Engineer: A lone phenylalanine is the only aromatic residue in this site on ribonuclease VapC, from an uncultured Sulfurovum species.

The target sequence is MIYLDTNVLIYATLSSVDTASQQEKAIEILKELIDNDELLLSNLNLLEYTFVMNKAQEDSNKIENALELFQTFVQDETKGFNLDLMKMLNNDYAYKNSFDLYHVAFAKHNQCQKIFTFDKGFKKFIDICEIEIDIL

The starting minibinder, our first parent, is RRRLLRFRSAEERREFRRALREASRIESIEALRRFFNREARYFNRRFGQDYDRLFNFAYNFYRNWLQIERFRRRRRRQ

This is the structural model for those sequences.
């Protein structure tokens, strides 16, 4: 399974982006993972997507339809995730990266091979997990 | 208030994922529209909810990808 940071979902569906190449790349990844049955998402993806797209003033119908599509790839948190999350948060002394560390903990808990993200800030997590982090 | 569509079973979720996988191989915008319209009717009949809006969004997503790919191919050949 391959996990997506929420910004990949946002770029794939945002009405206007500064560069078409970022949106093309996000769509390509999303379709490839769907085609291969490798896509994993979390409930945090749904929450972050809703918040960001609403703040960007995207159409409410579009947001609703995107959530309905994305939910089919969401797994619920399973037994032991709370412990894995707490272990991951112990690496965040200033508590500045808690949502990003949720994504890393969730991907690790589900034994994901890779995380895709546009956020270069994910580089700091390479040394605290065994998951390949692919920065787009 | 709008009600979000919820998949009621693992079967519904697998069938929707199957539809998206099959759609990824369609290269005609017209065939893509017909495919998603057929899938929406199948889902509505089988699972007893209104899936028309969900499949219309999926169509718009896949159509936009096909349009981008067509423009890239045409530019590279020139």
């Amino acid at each position: 399974m391959i996990y997506l940071d929420t910004n990949v979902l946002i770029y794939a569906t945002l009405s206007s982006v500064d560069t078409a190449s970022q949106q093309e790349k996000a769509i390509e990844i999303l379709k490839e993972l769907i085609d291969n049955d490798e896509l994993l998402l979390s409930n945090l993806n749904l929450l972050e997507y809703t918040f960001v797209m609403n703040k960007a003033q995207e159409d409410s119908n579009k947001i609703e339809n995107a959530l309905e599509l994305f939910q089919t790839f969401v797994q619920d948190e399973t037994k032991g995730f709370n412990l894995d999350l707490m272990k991951m948060l112990n690496n965040d002394y200033a508590y500045k990266n808690s949502f990003d560390l949720y994504h890393v903990a969730f991907a690790k808990h589900n034994q994901c091979q890779k995380i895709f993200t546009f956020d270069k800030g994910f580089k700091k997590f390479i040394d605290i997990c065994e998951i390949e982090i692919d920065i787009l | 208030r709008r009600r979000l569509l919820r998949f009621r079973s693992a079967e519904e979720r697998r069938e929707f994922r199957r539809a998206l996988r099959e759609a990824s191989r369609i290269e005609s915008i017209e065939a893509l529209r017909r495919f998603f319209n057929r899938e929406a009717r199948y889902f509505n009949r089988r699972f007893g909810q209104d899936y028309d809006r969900l499949f219309n969004f999926a169509y718009n997503f896949y159509r936009n990808w096909l349009q981008i790919e067509r423009f890239r191919r045409r530019r590279r050949r020139q």

What surrounds that ring?

Analyst: Target Phe73 belongs to a mostly helical surface that mixes hydrophobic side chains with many acidic ones. Every structure and binding change here is a computational prediction rather than an observation. Edits are always in the binder, and the residues they contact are the target's.

Engineer: What happens with leucine 4 to methionine and arginine 17 to serine?

Analyst: Leu4, in the opening loop, rests on target Glu64 and Glu68. Arg17, in helix 1, lies against Thr72 and Phe73 and hydrogen-bonds to the Thr72 backbone. The pair is predicted to destabilize the complex, leaving no reliable pose. Serine may be too short to cover that patch, though either edit could be responsible.

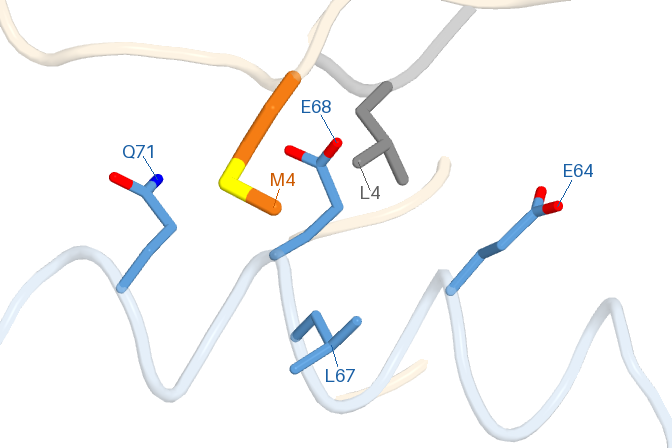
Leucine 4 to methionine near target Glu64 and Glu68, with the old side chain gray, the new one orange and target residues blue. Only one of the repeated predictions is pictured each time, with dashes for its possible hydrogen bonds; some don't hold up in repeat predictions, and the text doesn't count them.

Engineer: And arginine 13 to histidine with phenylalanine 61 to methionine?

Analyst: Arg13, in helix 1, hydrogen-bonds to the target backbone at Gln71, Thr72 and Val74, while Phe61, in helix 3, touches Thr13. This variant is predicted to destabilize the complex. Its placement is uncertain, so the contacts cannot tell us why.

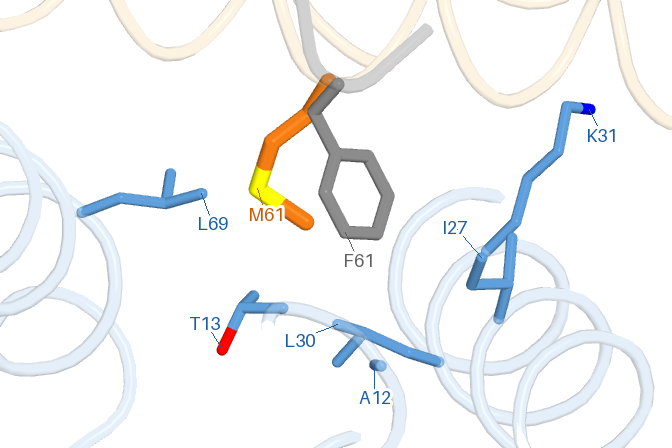
Phenylalanine 61 to methionine among target Thr13, Ile27, Leu30 and Lys31.

Engineer: What about arginine 13 to serine with phenylalanine 16 to leucine?

Analyst: Besides Arg13's backbone bonds, this alters Phe16, which covers target Leu69 and Thr72. Predicted stability is about unchanged, and the parent stays. Ser13 makes no lasting contact, and Leu16 keeps only Thr72. The binder's loop loses some contacts but gains others, including a backbone bond from Arg6 to target Gln71. That may compensate, so Arg13 seems dispensable in this setting.

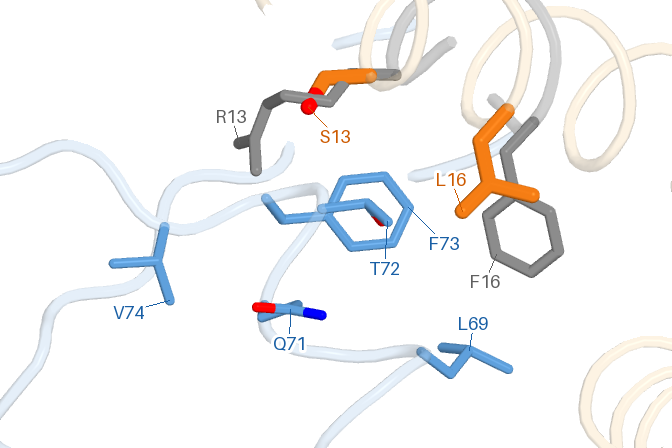
Arginine 13 to serine and phenylalanine 16 to leucine beside target Leu69, Gln71, Thr72 and Val74.

Engineer: Leucine 4 to histidine with arginine 21 to asparagine?

Analyst: Leu4 lies on target Glu64 and Glu68, and Arg21, in helix 1, leans on Asp35. Together the edits are predicted to destabilize the complex greatly, with no dependable pose. Losing a greasy contact and a positive charge near acidic residues could both matter.

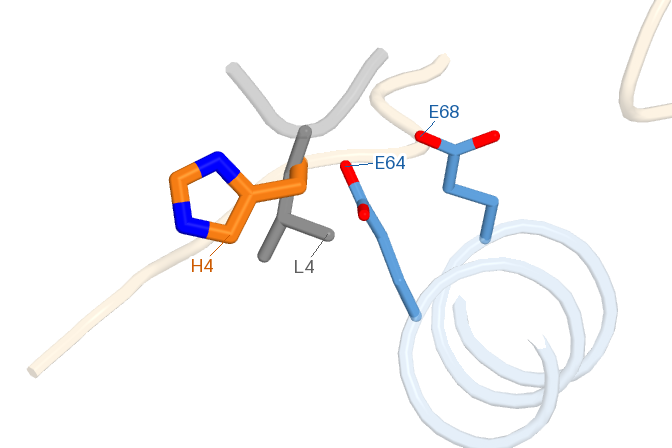
Leucine 4 to histidine, overlaid on the parent's pose, by target Glu64 and Glu68.

Engineer: How do arginine 53 to leucine and tryptophan 65 to histidine fare?

Analyst: Both sit in helix 3, where Arg53 hydrogen-bonds to target Asn61 and Trp65 covers Ile27 and Lys31. They are predicted to destabilize the complex. The docking is unresolved, but leucine's side chain cannot hydrogen-bond and histidine offers less hydrophobic surface.

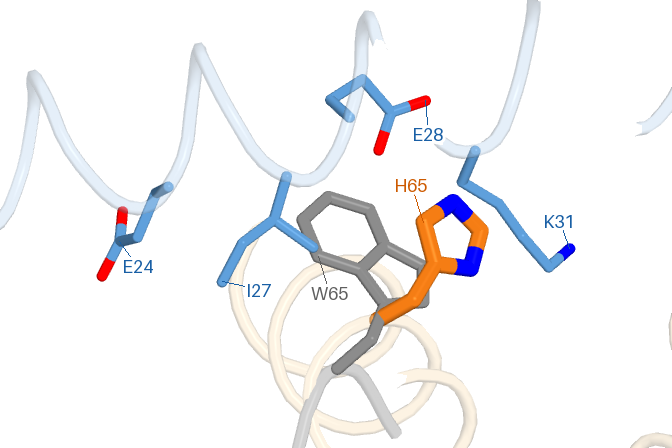
Tryptophan 65 to histidine near target Ile27, Glu28 and Lys31.

Engineer: Arginine 2 to glutamine with leucine 20 to isoleucine?

Analyst: Arg2 only grazes target Glu64, whereas Leu20, in helix 1, nestles against Leu69 and Phe73. The variant is predicted to destabilize the complex and has no clear pose. Isoleucine branches closer to the backbone, which might spoil the fit, though a charge also disappears.

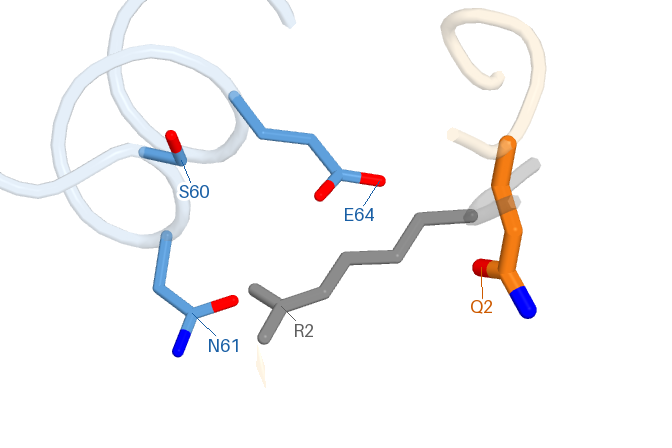
Arginine 2 to glutamine, overlaid on the parent's pose, near target Asn61 and Glu64.

Engineer: Take arginine 21 to tryptophan and arginine 53 to glutamate.

Analyst: These arginines meet target Asp35 and Asn61, respectively. Replacing them is predicted to destabilize the complex severely. No trustworthy arrangement emerges, but exchanging two positive charges for a bulky ring and an acid probably suits this acidic surface poorly.

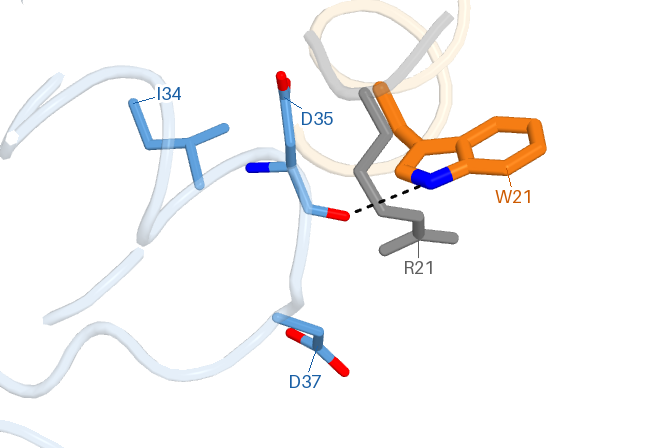
Arginine 21 to tryptophan beside target Ile34, Asp35 and Asp37.

Engineer: What of arginine 2 to leucine with arginine 72 to serine?

Analyst: Arg2 brushes target Glu64, and Arg72, in helix 3, forms a salt bridge with Glu24. The edits are predicted to destabilize the complex, and the binder's position is doubtful. Serine cannot supply that bridge, which is one possible cause.

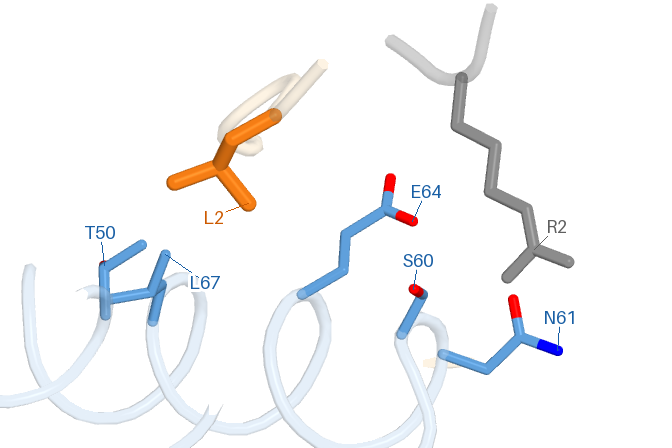
Arginine 2 to leucine, overlaid on the parent's pose, near target Asn61, Glu64 and Leu67.

Engineer: And arginine 13 to phenylalanine with arginine 72 to histidine?

Analyst: The former bonds to the target backbone around Thr72, and the latter pairs with Glu24. This combination is predicted to destabilize the complex sharply, without a settled pose. Since serine is tolerated at 13 in another pairing, the ring's bulk or the loss of Arg72's charge may matter more than the backbone bonds.

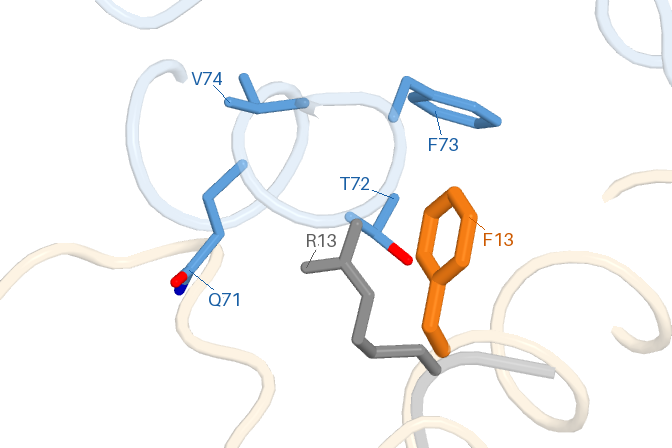
Arginine 13 to phenylalanine, overlaid on the parent's pose, by target Gln71, Thr72 and Val74.

Engineer: Arginine 3 to asparagine with leucine 5 to lysine?

Analyst: Arg3 skims target Glu64 and Glu68. Leu5 rests on Glu68, and its backbone bonds to Glu68 and Gln71. The predicted stability of the complex hardly moves, so the parent remains. Asn3 just reaches Glu68, Lys5 holds no steady contact, and binder Arg25 loses its salt bridge to target Asp35. These contacts appear to be expendable here.

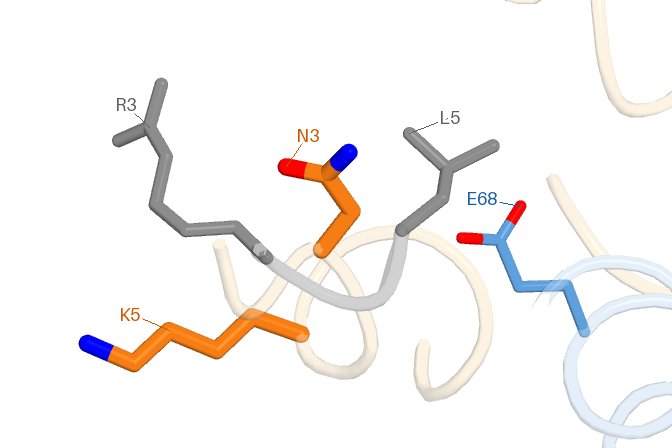
Leucine 5 to lysine and arginine 3 to asparagine near target Glu68, with the old binder overlaid on the new pose.

Engineer: Suppose we have arginine 6 to aspartate and arginine 13 to glutamate.

Analyst: Arg6 has no stable partner, while Arg13 bonds to the backbone of target Gln71, Thr72 and Val74. Reversing both charges is predicted to destabilize the complex greatly. The pose is undetermined, but acids could be repelled by backbone carbonyls and the site's negative charge.

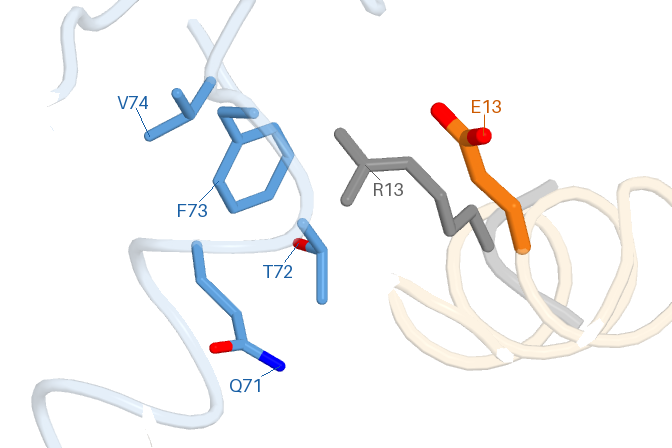
Arginine 13 to glutamate beside target Gln71, Thr72 and Val74.

Engineer: Arginine 2 to glutamate with arginine 21 to valine?

Analyst: Arg2 is at the fringe of target Glu64, and Arg21 lies against Asp35. This pair is predicted to destabilize the complex and yields no credible pose. Every variant replacing either arginine has lost ground, which suggests their charge helps, although none isolates it.

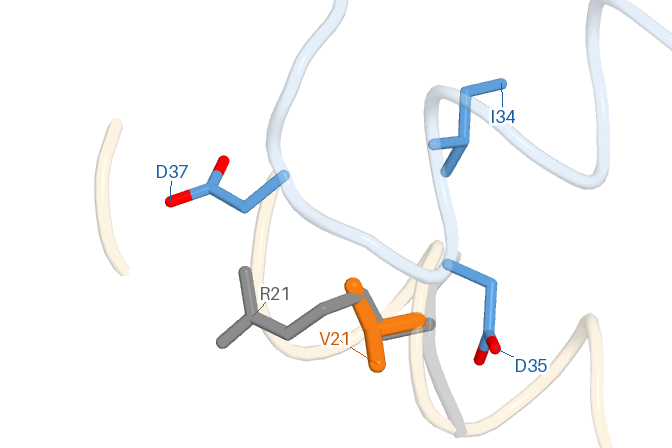
Arginine 21 to valine, overlaid on the parent's pose, near target Ile34, Asp35 and Asp37.

Engineer: What comes of phenylalanine 7 to tryptophan with arginine 13 to tyrosine?

Analyst: Phe7, in the loop, covers target Gln71 and Thr72, the same stretch Arg13 bonds to. The variant is predicted to destabilize the complex substantially. Its geometry is uncertain, but two large rings might crowd each other there.

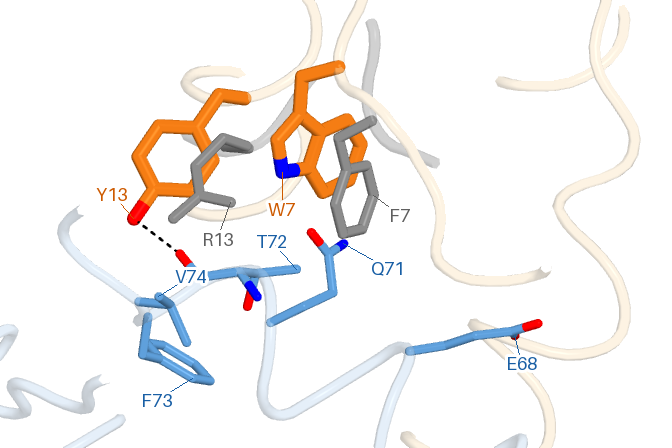
Arginine 13 to tyrosine and phenylalanine 7 to tryptophan around target Gln71, Thr72 and Phe73.

Engineer: Arginine 3 to lysine with leucine 20 to phenylalanine?

Analyst: Arg3 has glancing contact with target Glu64 and Glu68, and Leu20 fits against Leu69 and Phe73. These edits are predicted to destabilize the complex heavily, leaving the placement unclear. Lysine preserves the charge, so a shape mismatch at 20 seems likelier.

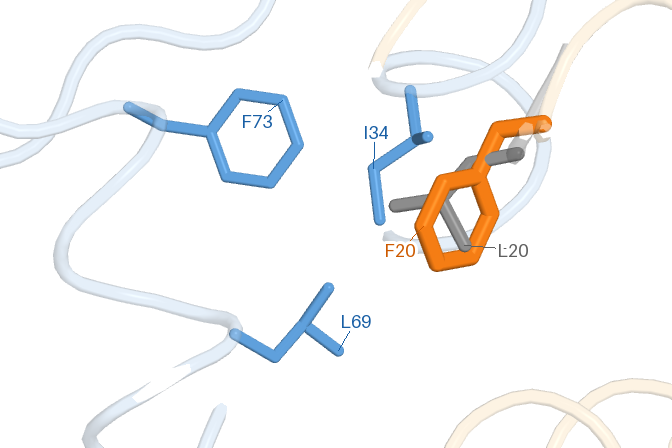
Leucine 20 to phenylalanine among target Ile34, Leu69 and Phe73.

Engineer: And phenylalanine 7 to leucine with leucine 54 to phenylalanine?

Analyst: Phe7 sits over target Gln71 and Thr72, and Leu54, in helix 3, meets Glu68. The swap is predicted to destabilize the complex by a wide margin, with no convincing pose. Composition is unchanged, so where each shape sits probably matters.

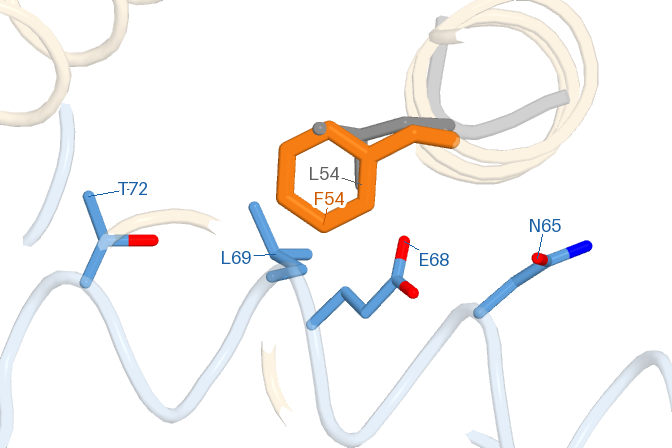
Leucine 54 to phenylalanine near target Asn65, Glu68 and Leu69.

Engineer: How about serine 24 to glycine with aspartate 52 to asparagine?

Analyst: Ser24, in helix 1, hydrogen-bonds to target Asp35, while Asp52, in helix 3, has no regular partner. The pair is predicted to stabilize the complex greatly and becomes the parent. Gly24 makes a backbone hydrogen bond to target Lys31, and Asn52 still has no steady contact. Some contacts go, including binder Arg25's bridge to Asp35. Glycine may allow a closer approach, and removing an acid may ease repulsion, but their shares cannot be separated.

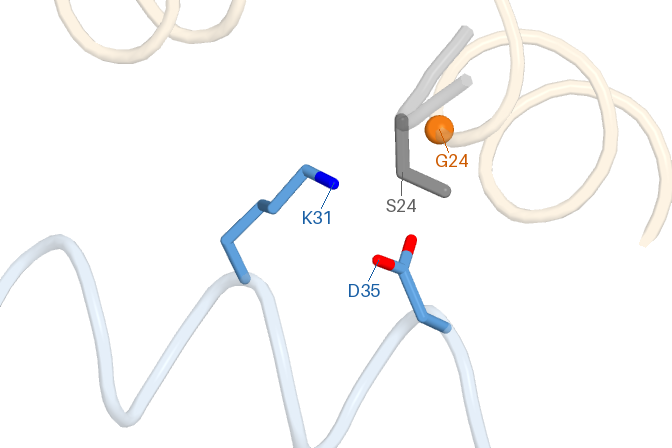
Serine 24 to glycine beside target Lys31 and Asp35.

Engineer: On that parent, leucine 20 to valine with alanine 58 to glutamate?

Analyst: Leu20 now touches target Ile34 as well as Leu69 and Phe73, and Ala58, in helix 3, grazes Leu69. The variant is predicted to destabilize the complex badly. No firm pose results, but valine may underfill the hydrophobic patch while glutamate brings a charge to it.

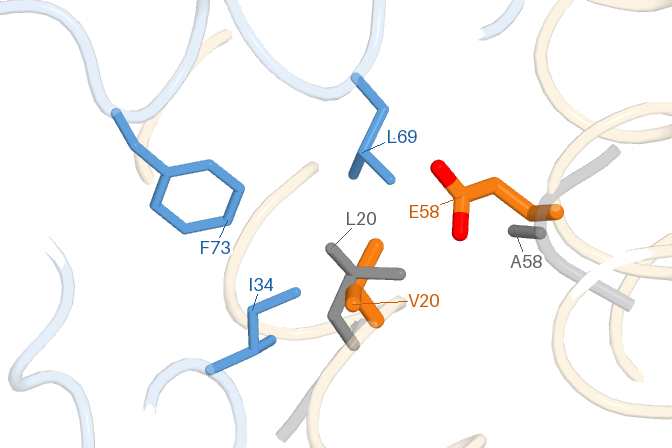
Leucine 20 to valine, from the variant with alanine 58 to glutamate, near target Ile34, Leu69 and Phe73.

Engineer: Arginine 17 to lysine with tryptophan 65 to tyrosine?

Analyst: Arg17 lies on target Thr72 and Phe73, bonding to the Thr72 backbone, and Trp65 covers Ile27, Glu28 and Lys31. The edits are predicted to stabilize the complex, and both carry forward. Lys17 keeps the packing and trades the backbone bond for a salt bridge with Asp37, while Tyr65 retains tryptophan's partners. The bridge may explain the gain, though neither edit appears alone. Meanwhile Gly24's bond disappears, and binder Glu69 comes near the like charge of target Glu28.

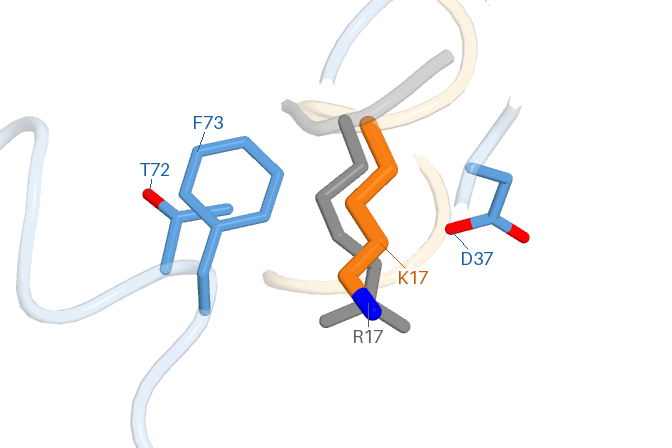
Arginine 17 to lysine with target Asp37, Thr72 and Phe73.

Engineer: What about phenylalanine 7 to tyrosine with tyrosine 62 to phenylalanine?

Analyst: Phe7 covers target Gln71 and Thr72, and Tyr62, in helix 3, rests on Lys31. This exchange is predicted to destabilize the complex. Phe62 keeps Lys31, but Tyr7 only skims Gln71, and binder Leu4 and Leu5 lose contacts with target Glu64 and Glu68, respectively. The added hydroxyl may displace the loop, consistent with a preference for phenylalanine's shape at 7.

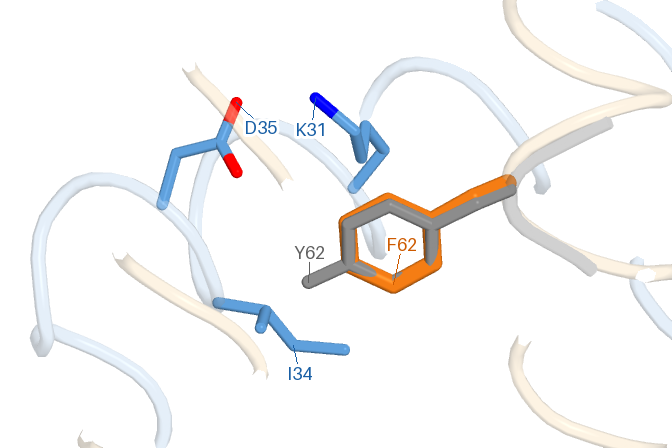
Tyrosine 62 to phenylalanine near target Lys31, Ile34 and Asp35.

Engineer: Which design comes out best overall?

Analyst: The parent carrying Lys17, Gly24, Asn52 and Tyr65. Its modelled interface is confident, and together these edits are predicted to stabilize the complex greatly relative to the start.

Its sequence is RRRLLRFRSAEERREFKRALREAGRIESIEALRRFFNREARYFNRRFGQDYNRLFNFAYNFYRNYLQIERFRRRRRRQ

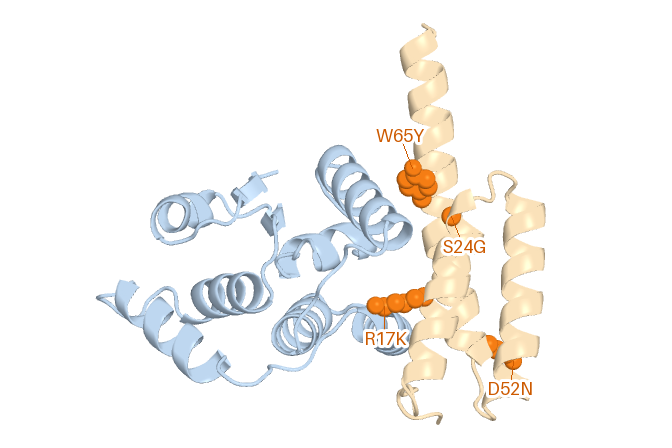
The final complex, with the target pale blue, the binder pale orange and side chains that differ from the start as orange spheres.

Engineer: So what does this target want from a binder?

Analyst: The predictions favor a closely fitted hydrophobic center. Binder Leu20 meets target Ile34 and Phe73, while Phe16, Leu54 and Phe57 gather on Leu69. Aromatic Phe61, Tyr62 and Tyr65 cover the target helix from Ile27 to Lys31, and Phe7 lies over Gln71 and Thr72.

Around that, they favor long, positive side chains: binder Lys17 and Arg21 at target Asp37, Arg53 at Glu64 and Glu68, and Arg72 at Glu28. Glycine at 24 with neutral asparagine at 52 is also preferred. Arg13 bonds to the target backbone, though serine is tolerated there alongside Leu16.

They disfavor added acids, rings at 13, and reshaping Phe7 or Leu20. Since all the edits come in pairs, each single-position preference remains an inference.